A nanobody against a DinB-like protein

The binder, a nanobody, covers a largely helical surface of a DinB-like domain-containing protein from an Actinomycetota bacterium, where hydrophobic side chains lie among charged ones. Every effect on binding described here, like every structure, is predicted by computation rather than measured.

Target sequence: MWHSGSMAVTPAVLFAEIVLSADRLIQAASISQPAPDQWPPHVVLGHIALNDERNWLVRIESMTSAHRQSQPEPFFDWFEPEAAEVEERFKDLTIDEAGAELLSTRTQIVLALRELSENDWQATAQHSIFGTLTVTDLVLRMLAHDEEHRAGLLLGGEITGTLET

Starting nanobody: EVQLVESGGGLVQPGGSLRLSCTASGMIDIILAMGWYRQAPGNQRELAATIFLSGTTLYADSVKGRFTISRDKNTVYLQMNSLKPEDTAVYYCHLLDLVNGRLVEDYWGQGTQVTVSS

Folding the sequences together gives this model.
């Protein structure tokens, strides 16, 4: 179990979890039975893929680019893709098609992280709620966001927690 | 270094079958996902089928029910039944590998042509 004061997260664990989390999400989506007021599973997967594209990839690139150029660390505010856009973009996709989108964005994330030098991993950003974040902290937040959605898919209830982005 | 060796493509009549295989060789550690993407002339490359470490599968809607992906160790197979002219494409093997417990690498095959024509 990880603790903030003594936590060690190896790159191998991080990279594997990015892909394995997508695997688990797709599996959960395949057996999900949403309530009438919940997103269908393919929209949930699509939302996560869109968040990868617009949140996590953008933030990783922004903070590492600023760090390489000796620019001030970026500031990130609360981010959430608009529900109407997510619904419209993914409404006609099957679970498998939305899963393929998610696999694609997760592959982009792991390949982007692979290209980072040891110095790039030192990059930081300020988040309006979470304070100072490293690249590792961002990925851990992404994985936590995945788990909130996976729990929602499996329980058949509305996701009640604040989505951490 | 990892190499992907693809086989099983060719020319087949509509309604026929083909079986593609792709064997990953070299320094393979943990295969996180492996499968097939296809590209018809004038189109973007699209997922045809993939299988994850857990055994979870994904299929393009256009092939679901007709294609079956399976994996045995470092080899992935795509059984392609009830082939249609629309399945005509170059099929590329794709591998996501966790190398030496440290890095994810993606690898692409050179592609194998599948042509469905009467």
């Amino acid at each position: 179990m990880w603790h903030s004061g003594s936590m060690a997260v190896t790159p191998a664990v991080l990279f594997a979890e990015i892909v394995l989390s997508a695997d688990r999400l797709i599996q959960a989506a395949s057996i999900s039975q949403p309530a009438p007021d919940q997103w269908p599973p393919h929209v949930v997967l699509g939302h996560i893929a869109l968040n990868d594209e617009r949140n996590w990839l953008v933030r990783i690139e922004s903070m590492t680019s600023a760090h390489r150029q000796s620019q001030p660390e970026p500031f990130f505010d609360w981010f959430e893709p608009e529900a109407a856009e997510v619904e419209e973009r993914f409404k006609d996709l099957t679970i498998d098609e939305a899963g393929a989108e998610l696999l694609s964005t997760r592959t982009q994330i792991v390949l982007a992280l692979r290209e980072l030098s040891e110095n790039d991993w030192q990059a930081t950003a300020q988040h309006s709620i979470f304070g100072t974040l490293t690249v590792t902290d961002l990925v851990l937040r992404m994985l936590a966001h995945d788990e909130e959605h996976r729990a929602g898919l499996l329980l058949g209830g509305e996701i009640t927690g604040t989505l951490e982005t | 270094e990892v190499q992907l060796v693809e086989s099983g493509g060719g020319l087949v009549q509509p309604g026929g079958s083909l079986r593609l295989s792709c064997t990953a060789s070299g320094m393979i550690d943990i295969i996180l996902a492996m499968g097939w993407y296809r590209q018809a002339p004038g189109n973007q490359r699209e997922l045809a089928a993939t299988i994850f470490l857990s055994g979870t599968t994904l299929y393009a809607d256009s092939v679901k029910g007709r294609f079956t992906i399976s994996r045995d160790k470092n080899t992935v197979y795509l059984q392609m039944n009830s082939l249609k002219p629309e399945d005509t494409a170059v099929y590329y093997c794709h591998l996501l590998d966790l190398v030496n417990g440290r890095l994810v690498e993606d690898y692409w095959g050179q592609g194998t042509q599948v042509t469905v024509s009467s």

Numbering runs sequentially along each chain, without an antibody scheme. Each step mutates the parent, the best design so far, and is compared with it.

Step 1. D106E in CDR3 ranks higher and becomes the parent. Glutamate keeps the charge of aspartate and its contact with target Leu111, while binder Leu96 newly meets target Val19. The extra methylene may suit the neighbouring leucine and help the loop settle.

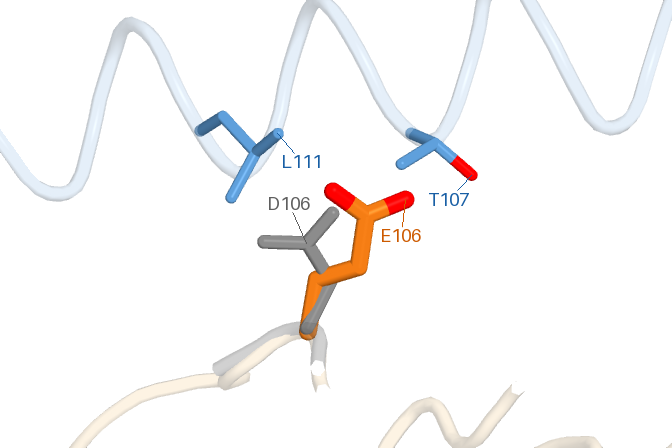
D106E beside target Thr107 and Leu111, with the old side chain gray, the new one orange and target residues blue. Only one of the repeated predictions is pictured each time, with dashes for its possible hydrogen bonds; the discussion ignores those that don't recur across predictions.

Step 2. With F52D/L96V, predicted affinity is far lower. In the parent, Phe52 of CDR2 lies against target Asp23, Ile26 and Leu103, and Leu96 of CDR3 against target Val19. The variant cannot be placed reliably. Trading an aromatic ring for a negative charge beside Asp23 is a likely cause, though the shorter valine may contribute.

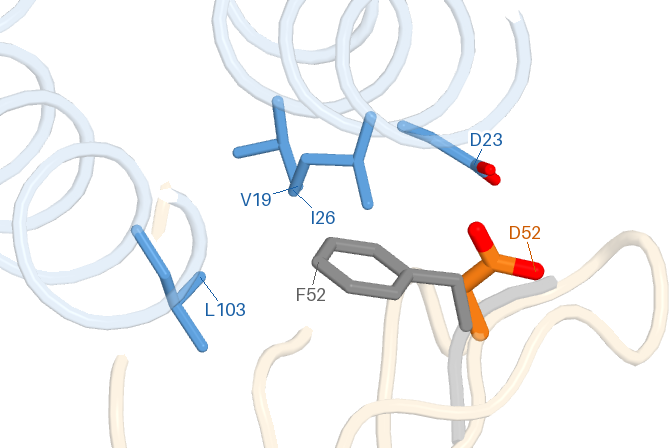
F52D overlaid on the parent's pose, with target Val19, Asp23, Ile26 and Leu103.

Step 3. Computed binding goes down sharply with S54A/L98P. Ser54 in CDR2 hydrogen-bonds to target Asp23 through both backbone and side chain, and alanine keeps only the backbone bond. In CDR3, Leu98 rests on target Ala16, whereas proline makes no stable contact and may constrain the loop. Either loss could account for the drop.

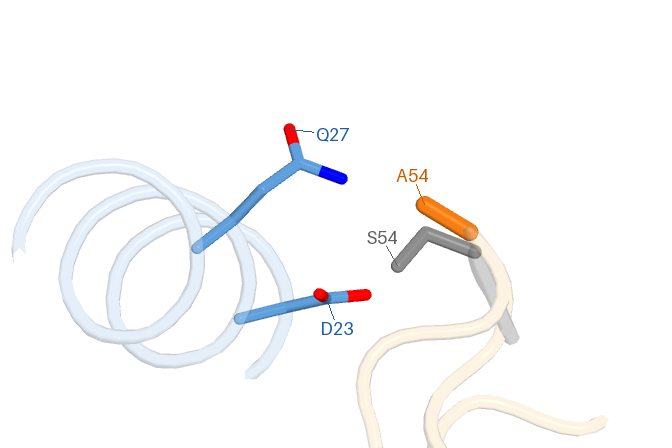
S54A with target Asp23 and Gln27.

Step 4. Y59R/V104W ranks much worse. The backbone of Tyr59 in CDR2 bonds to target Asp96, and Val104 in CDR3 fits against target Phe15 and Val110. No dependable binding position emerges for the variant. Tryptophan may be too bulky for the valine's place, but its effect cannot be separated from that of arginine.

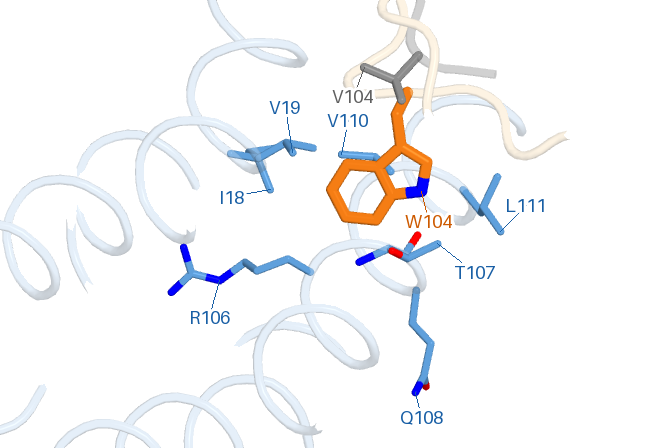
V104W overlaid on the parent's pose, with target residues including Val19, Thr107, Val110 and Leu111.

Step 5. Predicted affinity is higher with D97V/L98E, and both CDR3 mutations are carried forward. Binder residue 97 has no stable target contact as aspartate or valine, and Glu98 only grazes target Ala16, which leucine met more fully. The contacts do not explain the gain, which may come from the shape of the loop.

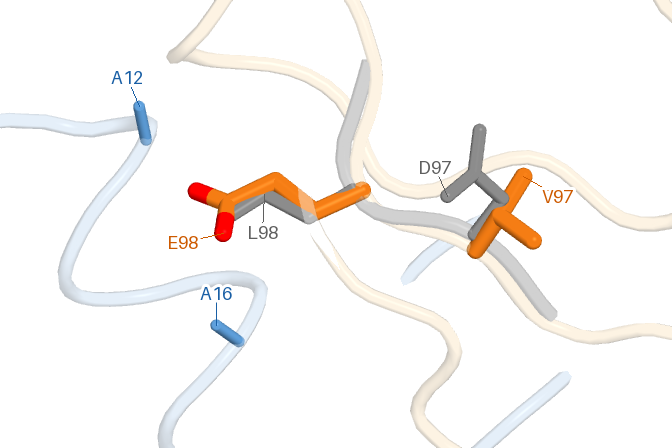
D97V/L98E with target Ala12 and Ala16.

Step 6. V104M alone ranks far lower. In this parent, binder Val104 nestles against target Phe15, Ala16 and Val110; with methionine, the arrangement of the complex becomes uncertain. Both side chains are hydrophobic, so the site appears to prefer a compact, branched shape to a longer one, consistent with the tryptophan variant.

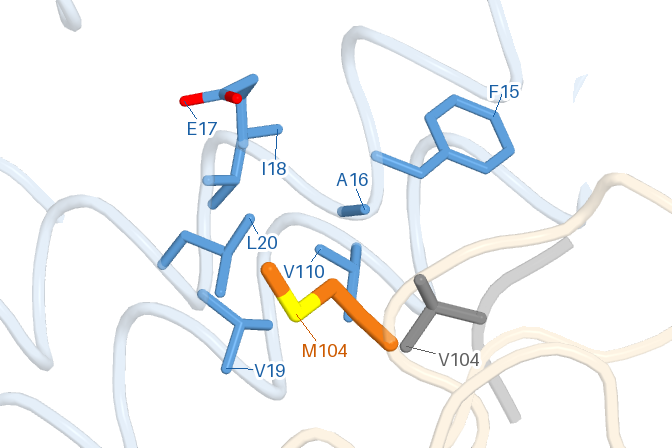
V104M overlaid on the parent's pose, with target residues including Phe15, Ala16, Val19 and Val110.

Step 7. L58F/L96H sends computed binding far down. Leu58 in CDR2 sits among target Ile26, Asp96 and Gly99, while binder Leu96 lightly brushes target Val19, Leu103 and Thr107. The variant has no trustworthy placement. Phenylalanine may crowd the first site, or polar histidine may suit the mostly hydrophobic second site poorly.

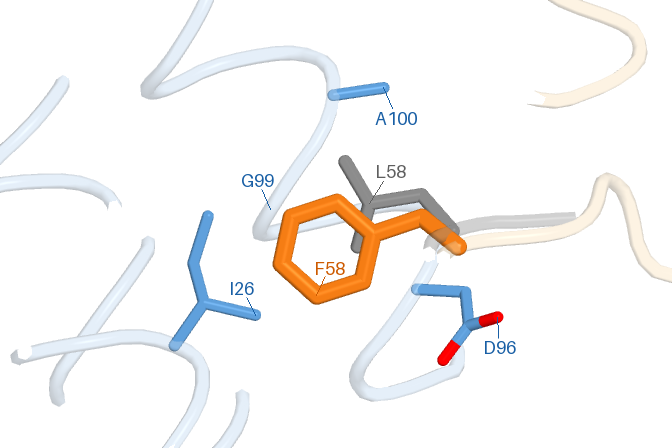
L58F overlaid on the parent's pose, with target Ile26, Asp96, Gly99 and Ala100.

Step 8. The pair S54N/V104M ranks much lower. It replaces both the serine bonded to target Asp23 and the valine against target Phe15, Ala16 and Val110, and the resulting complex is poorly defined. Because V104M causes a large drop by itself, this step says little about asparagine at binder position 54.

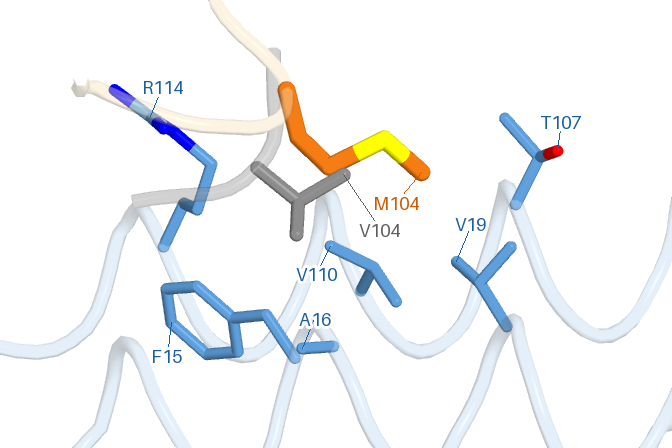
V104M with target residues including Phe15, Ala16, Val110 and Arg114.

Step 9. For S54Y/G101R, predicted affinity is much lower. Large side chains replace binder Ser54, at target Asp23, and Gly101 of CDR3, which just reaches target Ala12. The new contacts cannot be read with confidence. Tyrosine probably cannot reproduce the short reach of the serine hydroxyl, and the loop may also need glycine's flexibility.

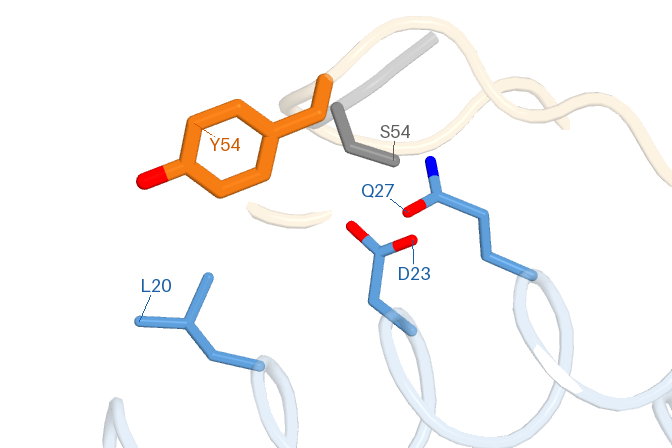
S54Y overlaid on the parent's pose, with target Leu20, Asp23 and Gln27.

Step 10. Computed binding goes up with L32P/E98L, which becomes the parent. In CDR1, Leu32 covers target Ala16, Val19 and Leu20, whereas proline meets only Val19. The restored binder Leu98 lies against target Ala12, in place of glutamate's faint contact with Ala16. Binder Arg102 exchanges packing against Ala12 for a backbone-to-backbone hydrogen bond with it, and binder Thr56 gains contact with target Gln27. The loops may be better seated, though neither mutation can be credited alone.

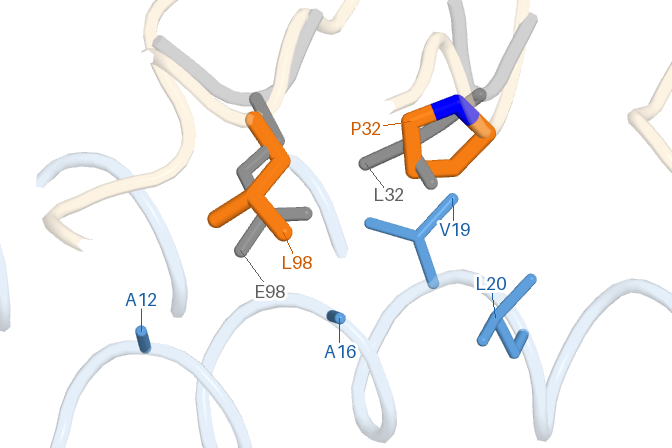
L32P/E98L with target Ala12, Ala16, Val19 and Leu20.

Step 11. I30T/P32G in CDR1 ranks far worse. Binder Ile30 skims target Ala16 and Pro32 meets target Val19, but neither replacement holds a contact. Binder Leu98 gains target Leu20, yet CDR2 loses its contacts from Thr50 to target Leu103 and from Leu53 to target Leu20, along with the Thr56 hydrogen bond to target Asp23. A more flexible, less hydrophobic CDR1 may unsettle the neighbouring loop.

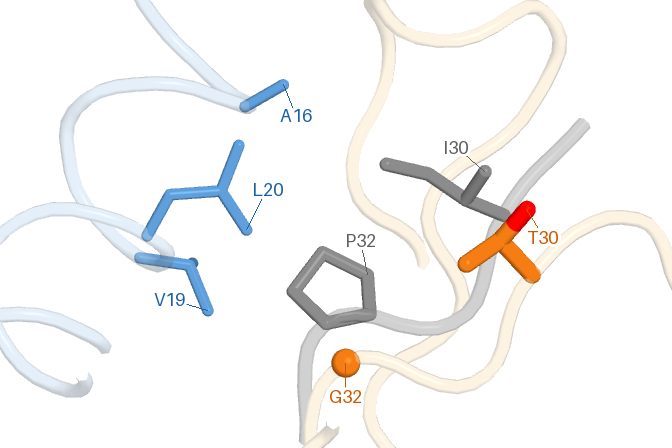
I30T/P32G with target Ala16, Val19 and Leu20.

Step 12. After L58I/E106H, computed binding goes down steeply. The parent's Leu58 contacts target Ile26, Asp96 and Gly99, and its Glu106 contacts target Leu111; the variant's position on the target is unresolved. Isoleucine branches closer to the backbone and may fit less well, while histidine swaps a flexible acid for a ring. Either could be responsible.

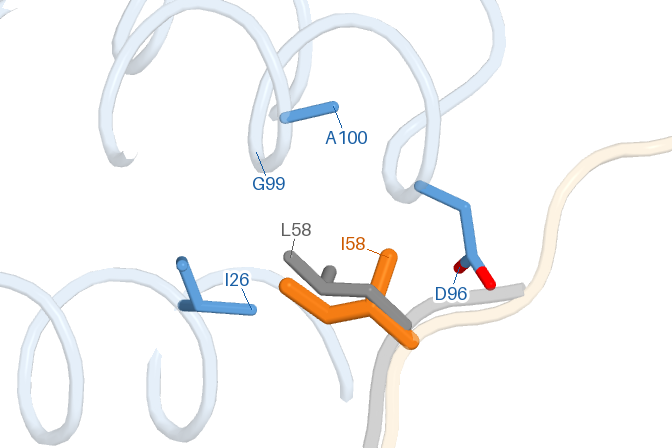
L58I overlaid on the parent's pose, with target Ile26, Asp96, Gly99 and Ala100.

Step 13. R102M in CDR3 ranks lower. The backbone bond from binder Arg102 to target Ala12 gives way to a marginal contact. Binder Leu98 also loses Ala12, and binder Leu103 loses target Arg114. Methionine has the same backbone groups, so arginine's side chain probably helps indirectly, by favoring the loop shape that allows the bond.

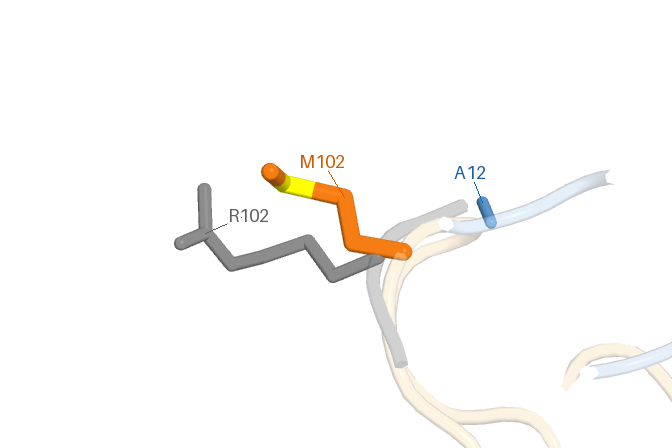
R102M with target Ala12.

Step 14. Predicted affinity is far lower for T56V/R102L, and no reliable complex is obtained. In the parent, Thr56 of CDR2 hydrogen-bonds to target Asp23 and touches Ile26 and Gln27. Valine has a similar shape but lacks the hydroxyl. Leucine, meanwhile, replaces the arginine whose backbone bonds to target Ala12, so both mutations may carry a cost.

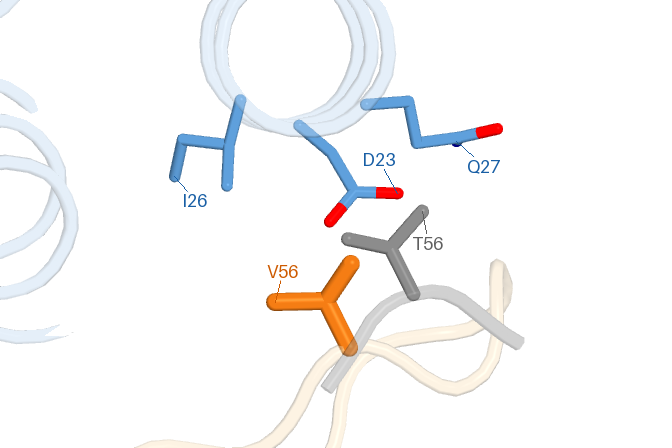
T56V with target Asp23, Ile26 and Gln27.

Step 15. G101M/E106I in CDR3 ranks much worse. Methionine reaches target Trp2, where glycine only grazed Ala12, and isoleucine adds target Thr107 to the Leu111 contact. Binder Thr56 loses target Gln27. These contacts hardly explain so large a drop; losing the flexible glycine or the acidic side chain may outweigh the added packing.

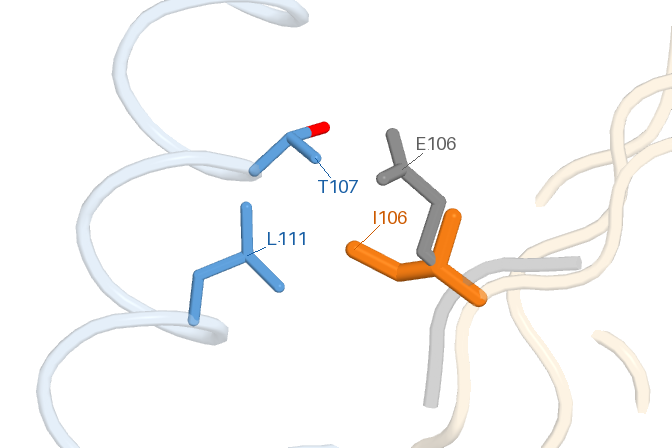
E106I with target Thr107 and Leu111.

Step 16. With S54K/L98F, computed binding goes far down. Binder Lys54 keeps the backbone bond to target Asp23, but loses serine's side-chain bond and brings a positive charge near target Arg24. Binder Phe98 lies against target Phe15 and Ala16 instead of Ala12. Framework Leu47 loses target Ala100, binder Thr56 loses Gln27, and the Arg102 bond to Ala12 disappears. Repulsion and extra bulk may both shift the nanobody.

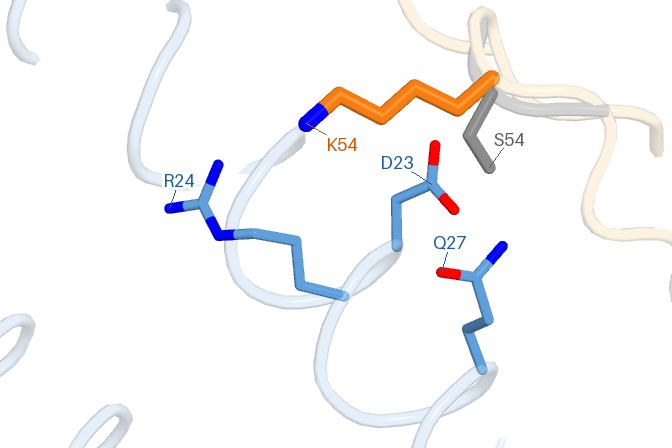
S54K with target Asp23, Arg24 and Gln27.

Step 17. P32L/L53A ranks about the same, and the parent is retained. Binder Leu32 regains target Ala16 and Leu20 alongside Val19. In CDR2, Ala53 gives up leucine's contact with Leu20 but forms a backbone bond to target Asp23. Binder Leu96 gains target Thr107, while binder Thr56 loses Gln27. The gains and losses appear to balance.

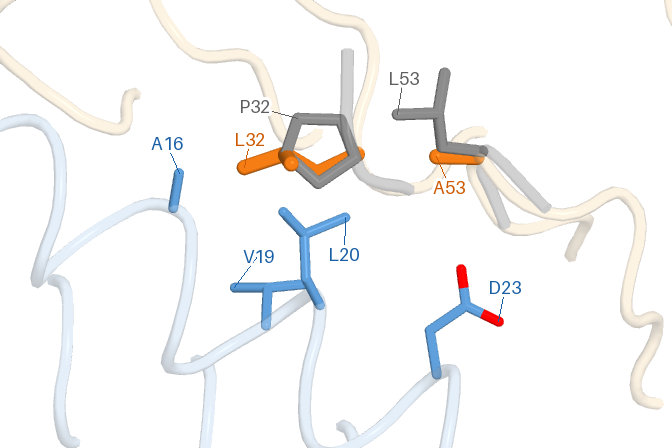
P32L/L53A with target Ala16, Val19, Leu20 and Asp23.

The best design overall comes from step 10 and differs from the start by L32P/D97V/D106E. It ranks far higher than the starting nanobody, and its interface is predicted with confidence.

Final nanobody: EVQLVESGGGLVQPGGSLRLSCTASGMIDIIPAMGWYRQAPGNQRELAATIFLSGTTLYADSVKGRFTISRDKNTVYLQMNSLKPEDTAVYYCHLLVLVNGRLVEEYWGQGTQVTVSS

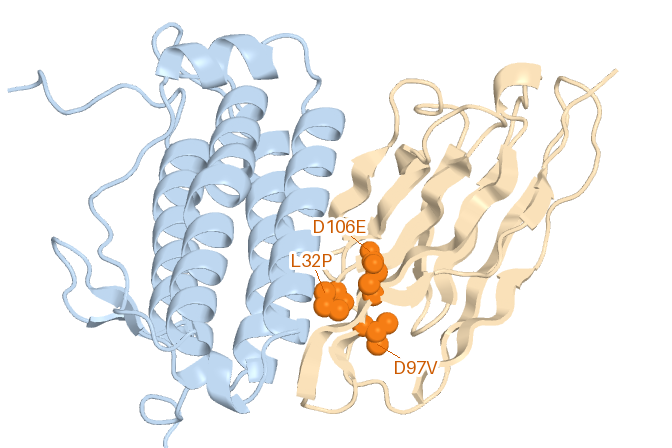
The final complex, with the target pale blue, the binder pale orange and side chains that differ from the start as orange spheres.

The predictions favor a CDR2 that offers target Asp23 small hydroxyl side chains, Ser54 and Thr56, while Phe52 and Leu58 cover the hydrophobic surface around target Ile26. Target Asp96 accepts a backbone bond from binder Tyr59 and a salt bridge from framework Lys64. In CDR3, the preferred set is compact Val104 against target Phe15 and Val110, Leu96 against Val19, Arg102 with its backbone bonded to Ala12, and Glu106 beside Leu111. Binder Glu105 forms a salt bridge with target Arg114, although neither it nor Lys64 is varied. Proline and leucine at binder position 32 both cover target Val19.

The predictions argue most directly against methionine at binder positions 104 and 102, and for glutamate over aspartate at 106. Paired mutations also suggest avoiding an acid at binder position 52, a positive charge near target Arg24, loss of the CDR2 hydroxyls, replacement of binder Leu58 or Gly101, and glycine at binder position 32.